Researcher: The target is a BON domain-containing protein from the Rhizobium/Agrobacterium group.

Target sequence: MVFKPARNHGEAPQVTKENPPMEQLEETVAAKLAVSEGLDASAINVTSLGEELCLTGTVNSEEEVDRAVDVALSVPGVAKVSVDLGIVRRSLH

Starting binder: PESPEEFVAEVIILALQGNEKEAREKLEEAAENPEFAEKVLKLMETVYESLSKAANDEKSPDGKVKEKAENLLEIFENILEERAKS

Modelled complex:
């Protein structure tokens, strides 16, 4: 049975690149960030380097940084999160 | 019960994984509860609108999430219309 897929003669080539594992984690985190109340995820970029997930871009407050990290860590398969998020908020005045 | 946030994330993730059949089945299940279905629909609209304002690259994770949210919105609206057919 299994040898038929392994023959790979390509009359009906299987597109097996549905999503590499890290790309799937990136998209999963992006989806979870997008649904989070109180978090504007539109300026957050989710990328990966090796097995580390990276959040870059900007958020509106320190609270949003914490929320974005919590969401990313809640995703199964995410072991490590690097944060490089700038905060765009009102100045001292 | 599962929150609207958890539900919407799950169906978008299923669609991103190419599991559109399963995503549709979950949307049909949600349609059985009108109050929950309204919350899900509203949240999906909010997700799509929020990501649309950022003009994201279609290949980025946010761009892909936006695309799936739009497609799932169309599917869910059709499901709800079919159930309310009179």

Modeller: All structures and binding changes here are computed predictions, not lab measurements.

Researcher: The first binder mutant is I13L with L43K. I13 rests on target T28 and A31, while L43 grazes target V35.

Modeller: The pair is expected to hurt. L13 keeps both contacts, and K43 gains a hydrogen bond to the target's V35 backbone and a salt bridge to its E37. Binder I12 loses target A31, so poorer packing may outweigh those gains.

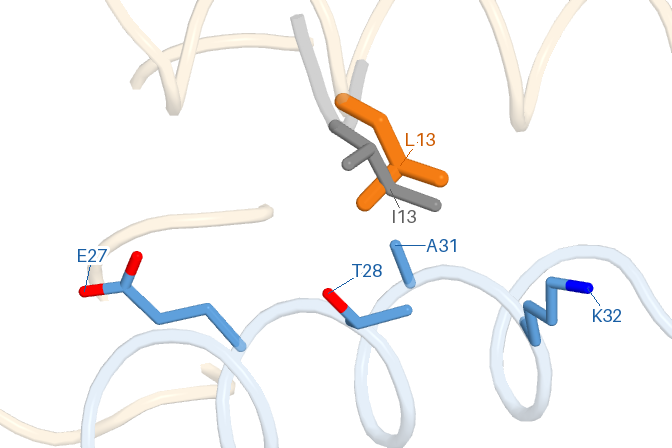
I13L beside target T28 and A31, with the old side chain gray, the new one orange and target residues blue. Each close-up shows one of several predicted models, with close polar atoms joined by dashes; the description keeps to bonds found in a majority of the models.

Researcher: What about I13Y with A54R? A54 sits in a loop against target S42.

Modeller: They are predicted to destabilize the complex severely, leaving no reliable binding arrangement. Either larger side chain might crowd the interface.

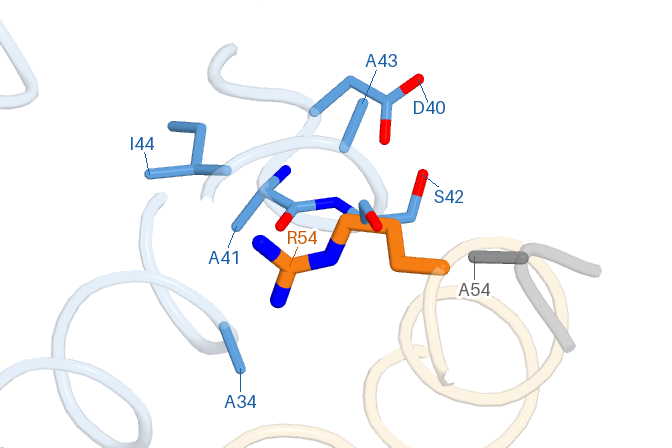
A54R, overlaid on the earlier design's pose, near target D40 and S42.

Researcher: And S50Q with A54K? S50, in helix 3, brushes target D40 and S42.

Modeller: These are predicted to be tolerated, with little change, so the baseline stays. K54 hydrogen-bonds to the target backbone at A41 and I44, but binder I13 loses target A31, perhaps cancelling the benefit.

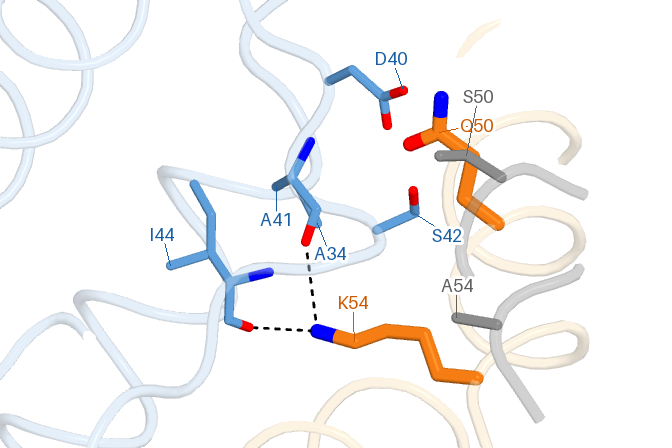
A54K and S50Q near target A34, A41, S42 and I44.

Researcher: Next is E5A with K53P. E5 lies on target V35, near the like-charged E37, and K53 pairs with target D40.

Modeller: The prediction is for much weaker binding, with no dependable pose. Proline removes the charge and may distort helix 3, though E5A could contribute.

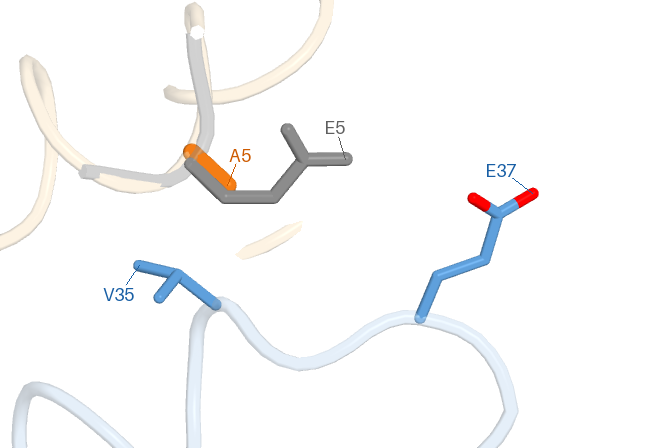
E5A, overlaid on the earlier design's pose, near target V35 and E37.

Researcher: How about I13L, N56H and N78R? I13 meets target T28 and A31, N56 skims target S42, and N78 has no stable contact.

Modeller: Together they are expected to hurt badly. Neither H56 nor R78 engages the target, and binder L13 and I12 both lose its A31. That thinner packing may explain part of the drop.

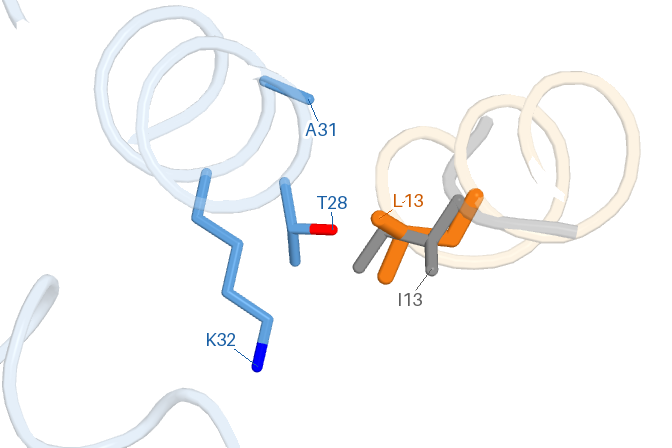
I13L near target T28, A31 and K32.

Researcher: Then E5S with A54I, at the contacts with target V35 and S42?

Modeller: This mutant is predicted to be highly damaging. S5 trades packing on target V35 for a backbone hydrogen bond, I54 still meets target S42, and binder I13 loses target A31. These shifts hardly explain so large a loss.

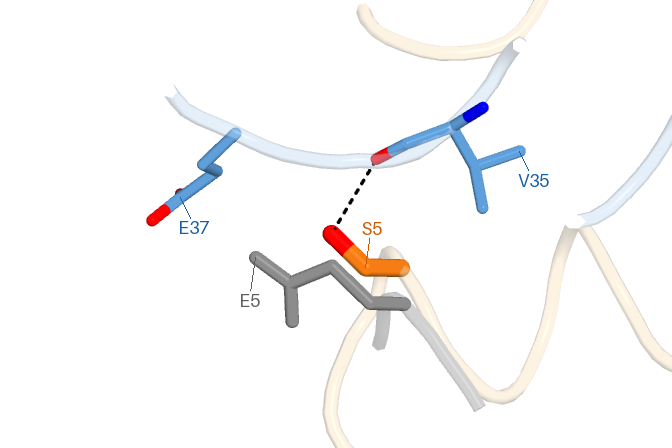
E5S near target V35 and E37.

Researcher: What of E5Q with V47D? Both original residues touch target V35, and V47 also covers its A34.

Modeller: They are predicted to destabilize the complex greatly, and no convincing pose emerges. Burying aspartate against nonpolar side chains is a likely cost, though its effect isn't isolated.

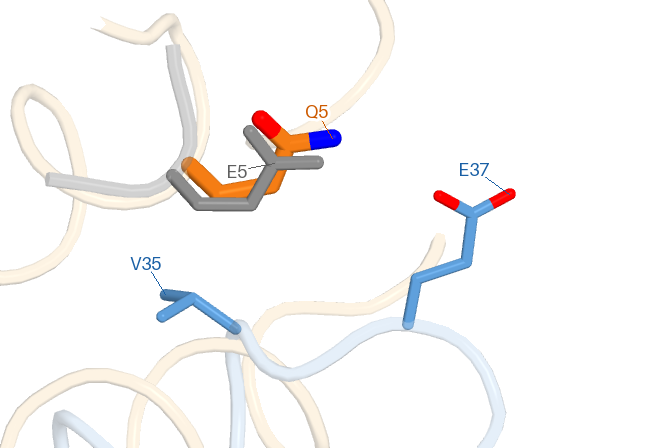
E5Q, overlaid on the earlier design's pose, near target V35 and E37.

Researcher: Now A9L, K53R and D62M. A9 touches target V35, K53 pairs with target D40, and D62 lightly meets target A30, A41, S42 and I44.

Modeller: This mutant is predicted to bind more tightly and becomes the baseline. L9 spans target A31, K32 and V35, while M62 settles on target A30, L33 and A41. R53 has no lasting contact here, and binder V8, I12 and I13 each lose one. Better filling of nonpolar surface probably outweighs those losses.

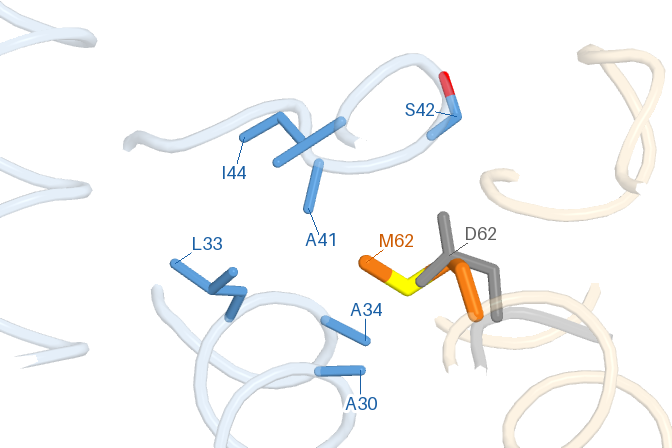
D62M among target A30, L33, A41 and I44.

Researcher: What about K21E with L43K? K21, in helix 2, makes no regular target contact, and L43 only grazes target V35.

Modeller: The pair is predicted to be advantageous, and both carry forward. K43 again bonds to the target's V35 backbone and pairs with its E37, while binder N56 gains a hydrogen bond to the target's S42 backbone. E21 stays off the interface. Lysine plausibly suits this acidic edge, but its earlier showing with I13L suggests context matters.

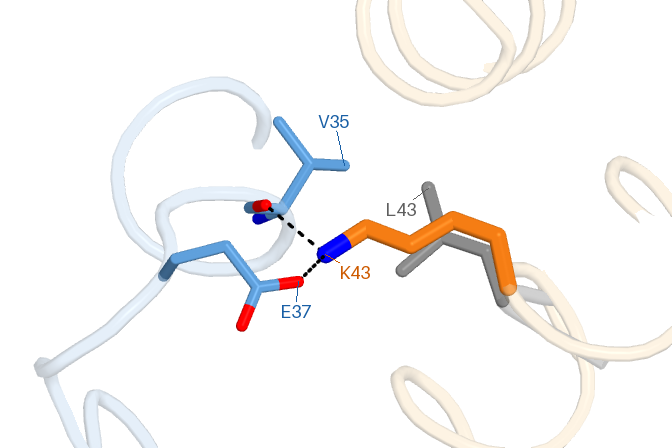
L43K beside target V35 and E37.

Researcher: And S50Q with M62F? S50 brushes target D40 and S42, and M62 covers target A30, L33 and A41.

Modeller: Weaker binding is predicted. F62 additionally reaches target I44 and V46, and Q50 bonds to the target backbone at A34 and A41. However, binder L51 and N56 lose target S42, so the added bulk may displace its neighbours.

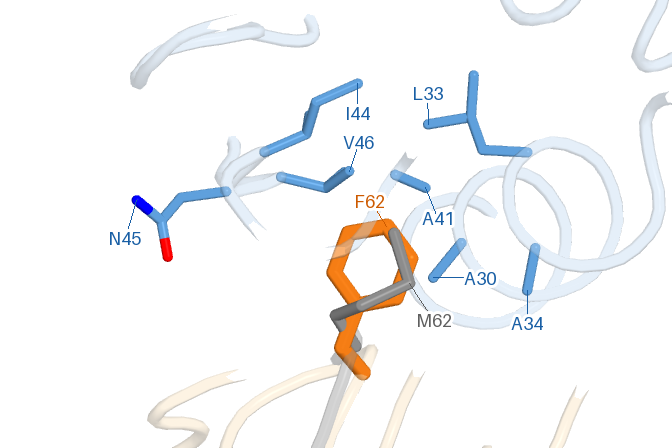
M62F among target A30, L33, A41, I44 and V46.

Researcher: Next come L9M, L16A and S50D. L9 spans target A31, K32 and V35, L16 touches its E27, and S50 sits near its D40.

Modeller: The trio is expected to hurt. M9 loses target A31, and binder K64 loses its salt bridge to target E27, although binder K68 gains one. Looser packing could be responsible, as could placing aspartate near target D40.

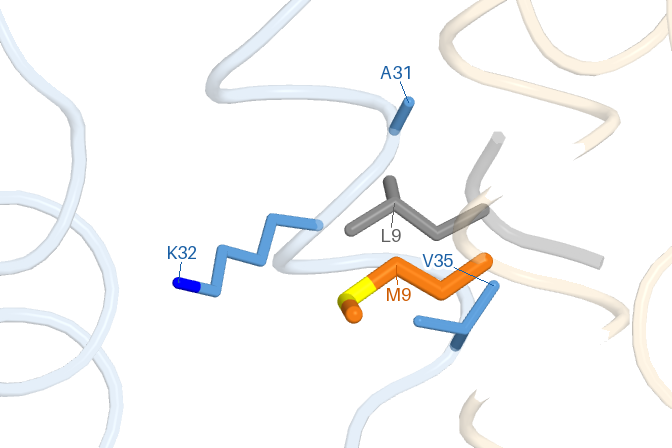
L9M near target A31, K32 and V35.

Researcher: How do L51Y and P61E fare? L51 lies on target A34 and S42, and P61 on target E26, E27 and V46.

Modeller: They are predicted to be very damaging. Y51 keeps both contacts, but E61 loses target V46 and sits beside its two glutamates, making charge repulsion a likely cause.

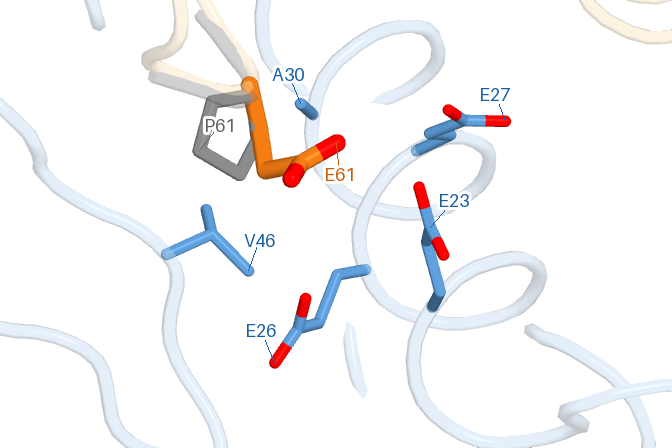
P61E near target E26, E27 and V46.

Researcher: And E5Y with M62L? E5 meets target V35, and M62 meets target A30, L33 and A41.

Modeller: These are predicted to destabilize the complex. Y5 keeps target V35, while L62 holds A30 and gains I44 but loses L33 and A41. Branched leucine may fit this patch less well than flexible methionine.

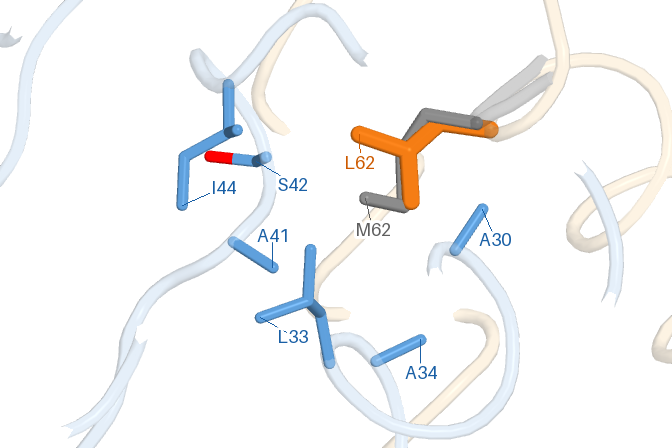
M62L near target A30, L33, A41 and I44.

Researcher: What about L51H with N56Q? L51 packs against target A34 and S42, and N56 bonds to that serine's backbone.

Modeller: This mutant is predicted to bind more weakly, although those contacts survive. Binder R53 loses a salt bridge to target D40 that the baseline now has. That may matter, as may histidine's polarity against target A34.

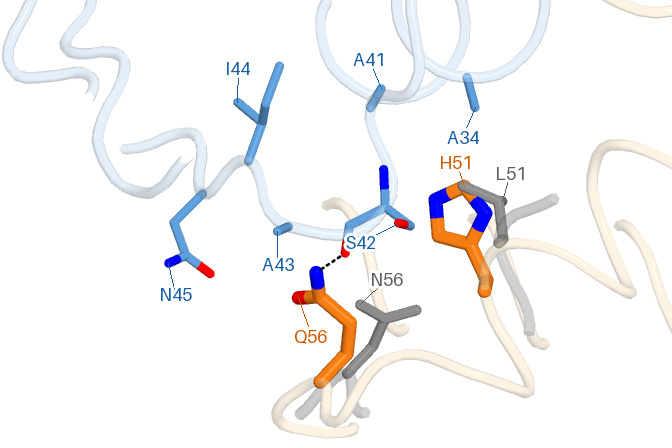
L51H and N56Q near target A34 and S42.

Researcher: Then A55K with N56H? A55 has no consistent target contact, and N56 holds the target's S42 backbone.

Modeller: The pair is predicted to stabilize the complex, giving a new baseline. H56 keeps the hydrogen bond, K55 stays unengaged, and binder M62 gains target I44 while a few other contacts fade. The contacts don't clearly explain the gain, and N56H also appeared in an earlier, much poorer mutant.

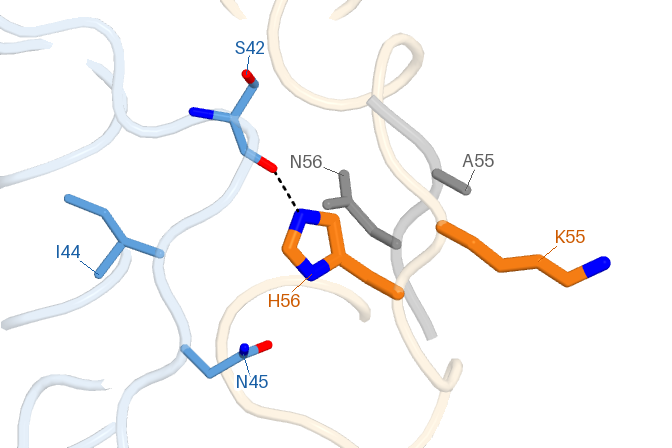
N56H and A55K near target S42, I44 and N45.

Researcher: How about E5R with M62F? E5 rests on target V35 near E37, and M62 now covers target A30, L33 and I44.

Modeller: They are expected to hurt considerably. R5 keeps target V35 without pairing with E37, and F62 adds target A41 and V46. Both phenylalanine mutants fare worse despite extra contacts, so the ring may be too bulky, though it never appears alone.

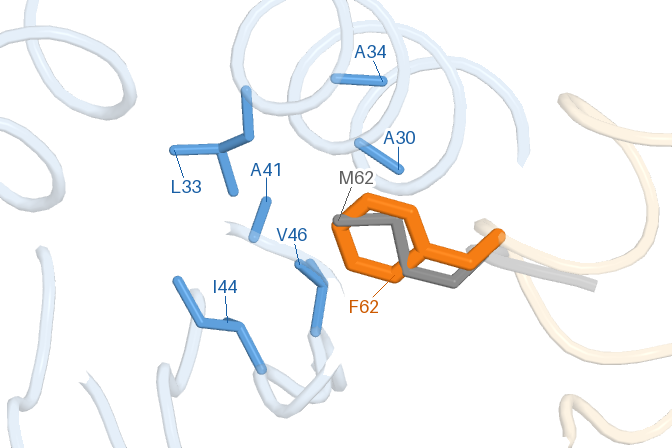
M62F among target A30, L33, A41, I44 and V46.

Researcher: And L9R, I12V and S50Q? L9 covers target A31, K32 and V35, I12 skims its A31 and V35, and S50 its D40 and S42.

Modeller: The combination is predicted to be damaging. V12 and Q50 touch only lightly, while R9 loses target A31 and puts positive charge by target K32. Leucine probably suits this mostly nonpolar spot better.

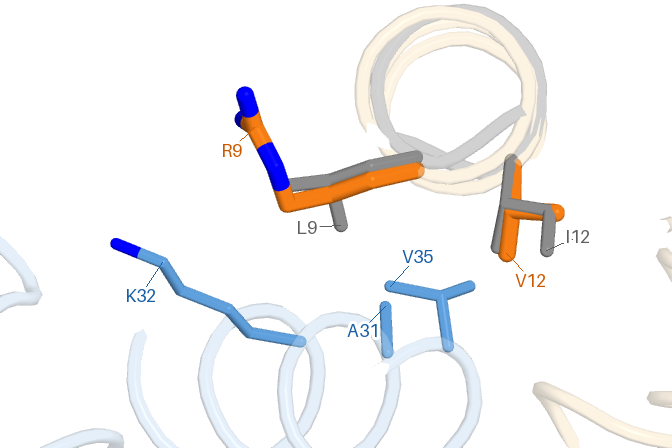
L9R and I12V near target A31, K32 and V35.

Researcher: Which design is best overall?

Modeller: The baseline carrying A9L, K21E, L43K, K53R, A55K, N56H and D62M is predicted to bind far more tightly than the start, with a confidently modelled interface.

Final binder: PESPEEFVLEVIILALQGNEEEAREKLEEAAENPEFAEKVLKKMETVYESLSRAKHDEKSPMGKVKEKAENLLEIFENILEERAKS

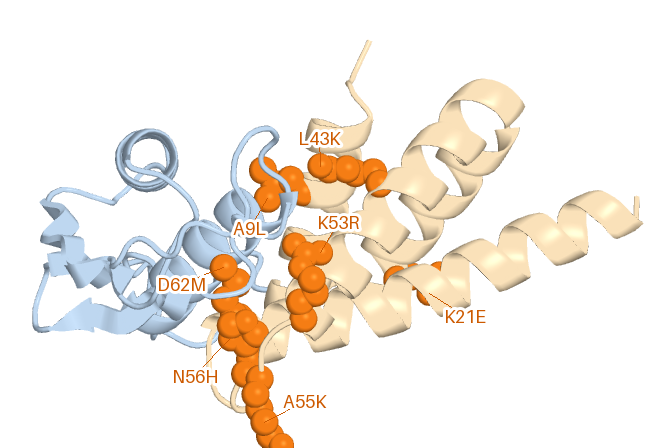
The final complex, with the target pale blue, the binder pale orange and changed side chains as orange spheres.

Researcher: What does this target want from a binder?

Modeller: The predictions favor nonpolar coverage of the target helix from A30 to V35, supplied by binder L9, V47, L51, M62 and V65, with M62 also reaching target I44. Around that core they favor positive charges facing acidic residues: binder K43 to target E37, R53 to D40, and K64 to E23 and E27. Binder H56 hydrogen-bonds to the target's S42 backbone, L16 rests on its E27, and P61 on its E26 and V46.

They disfavor mutants with acid at binder 47 or 61, proline at 53, or replacements for L9, L51 or M62. Every mutant changing binder E5 or I13 also fares worse, even though E5 sits near a like charge. Because mutations always come in groups, each single-position preference remains an inference.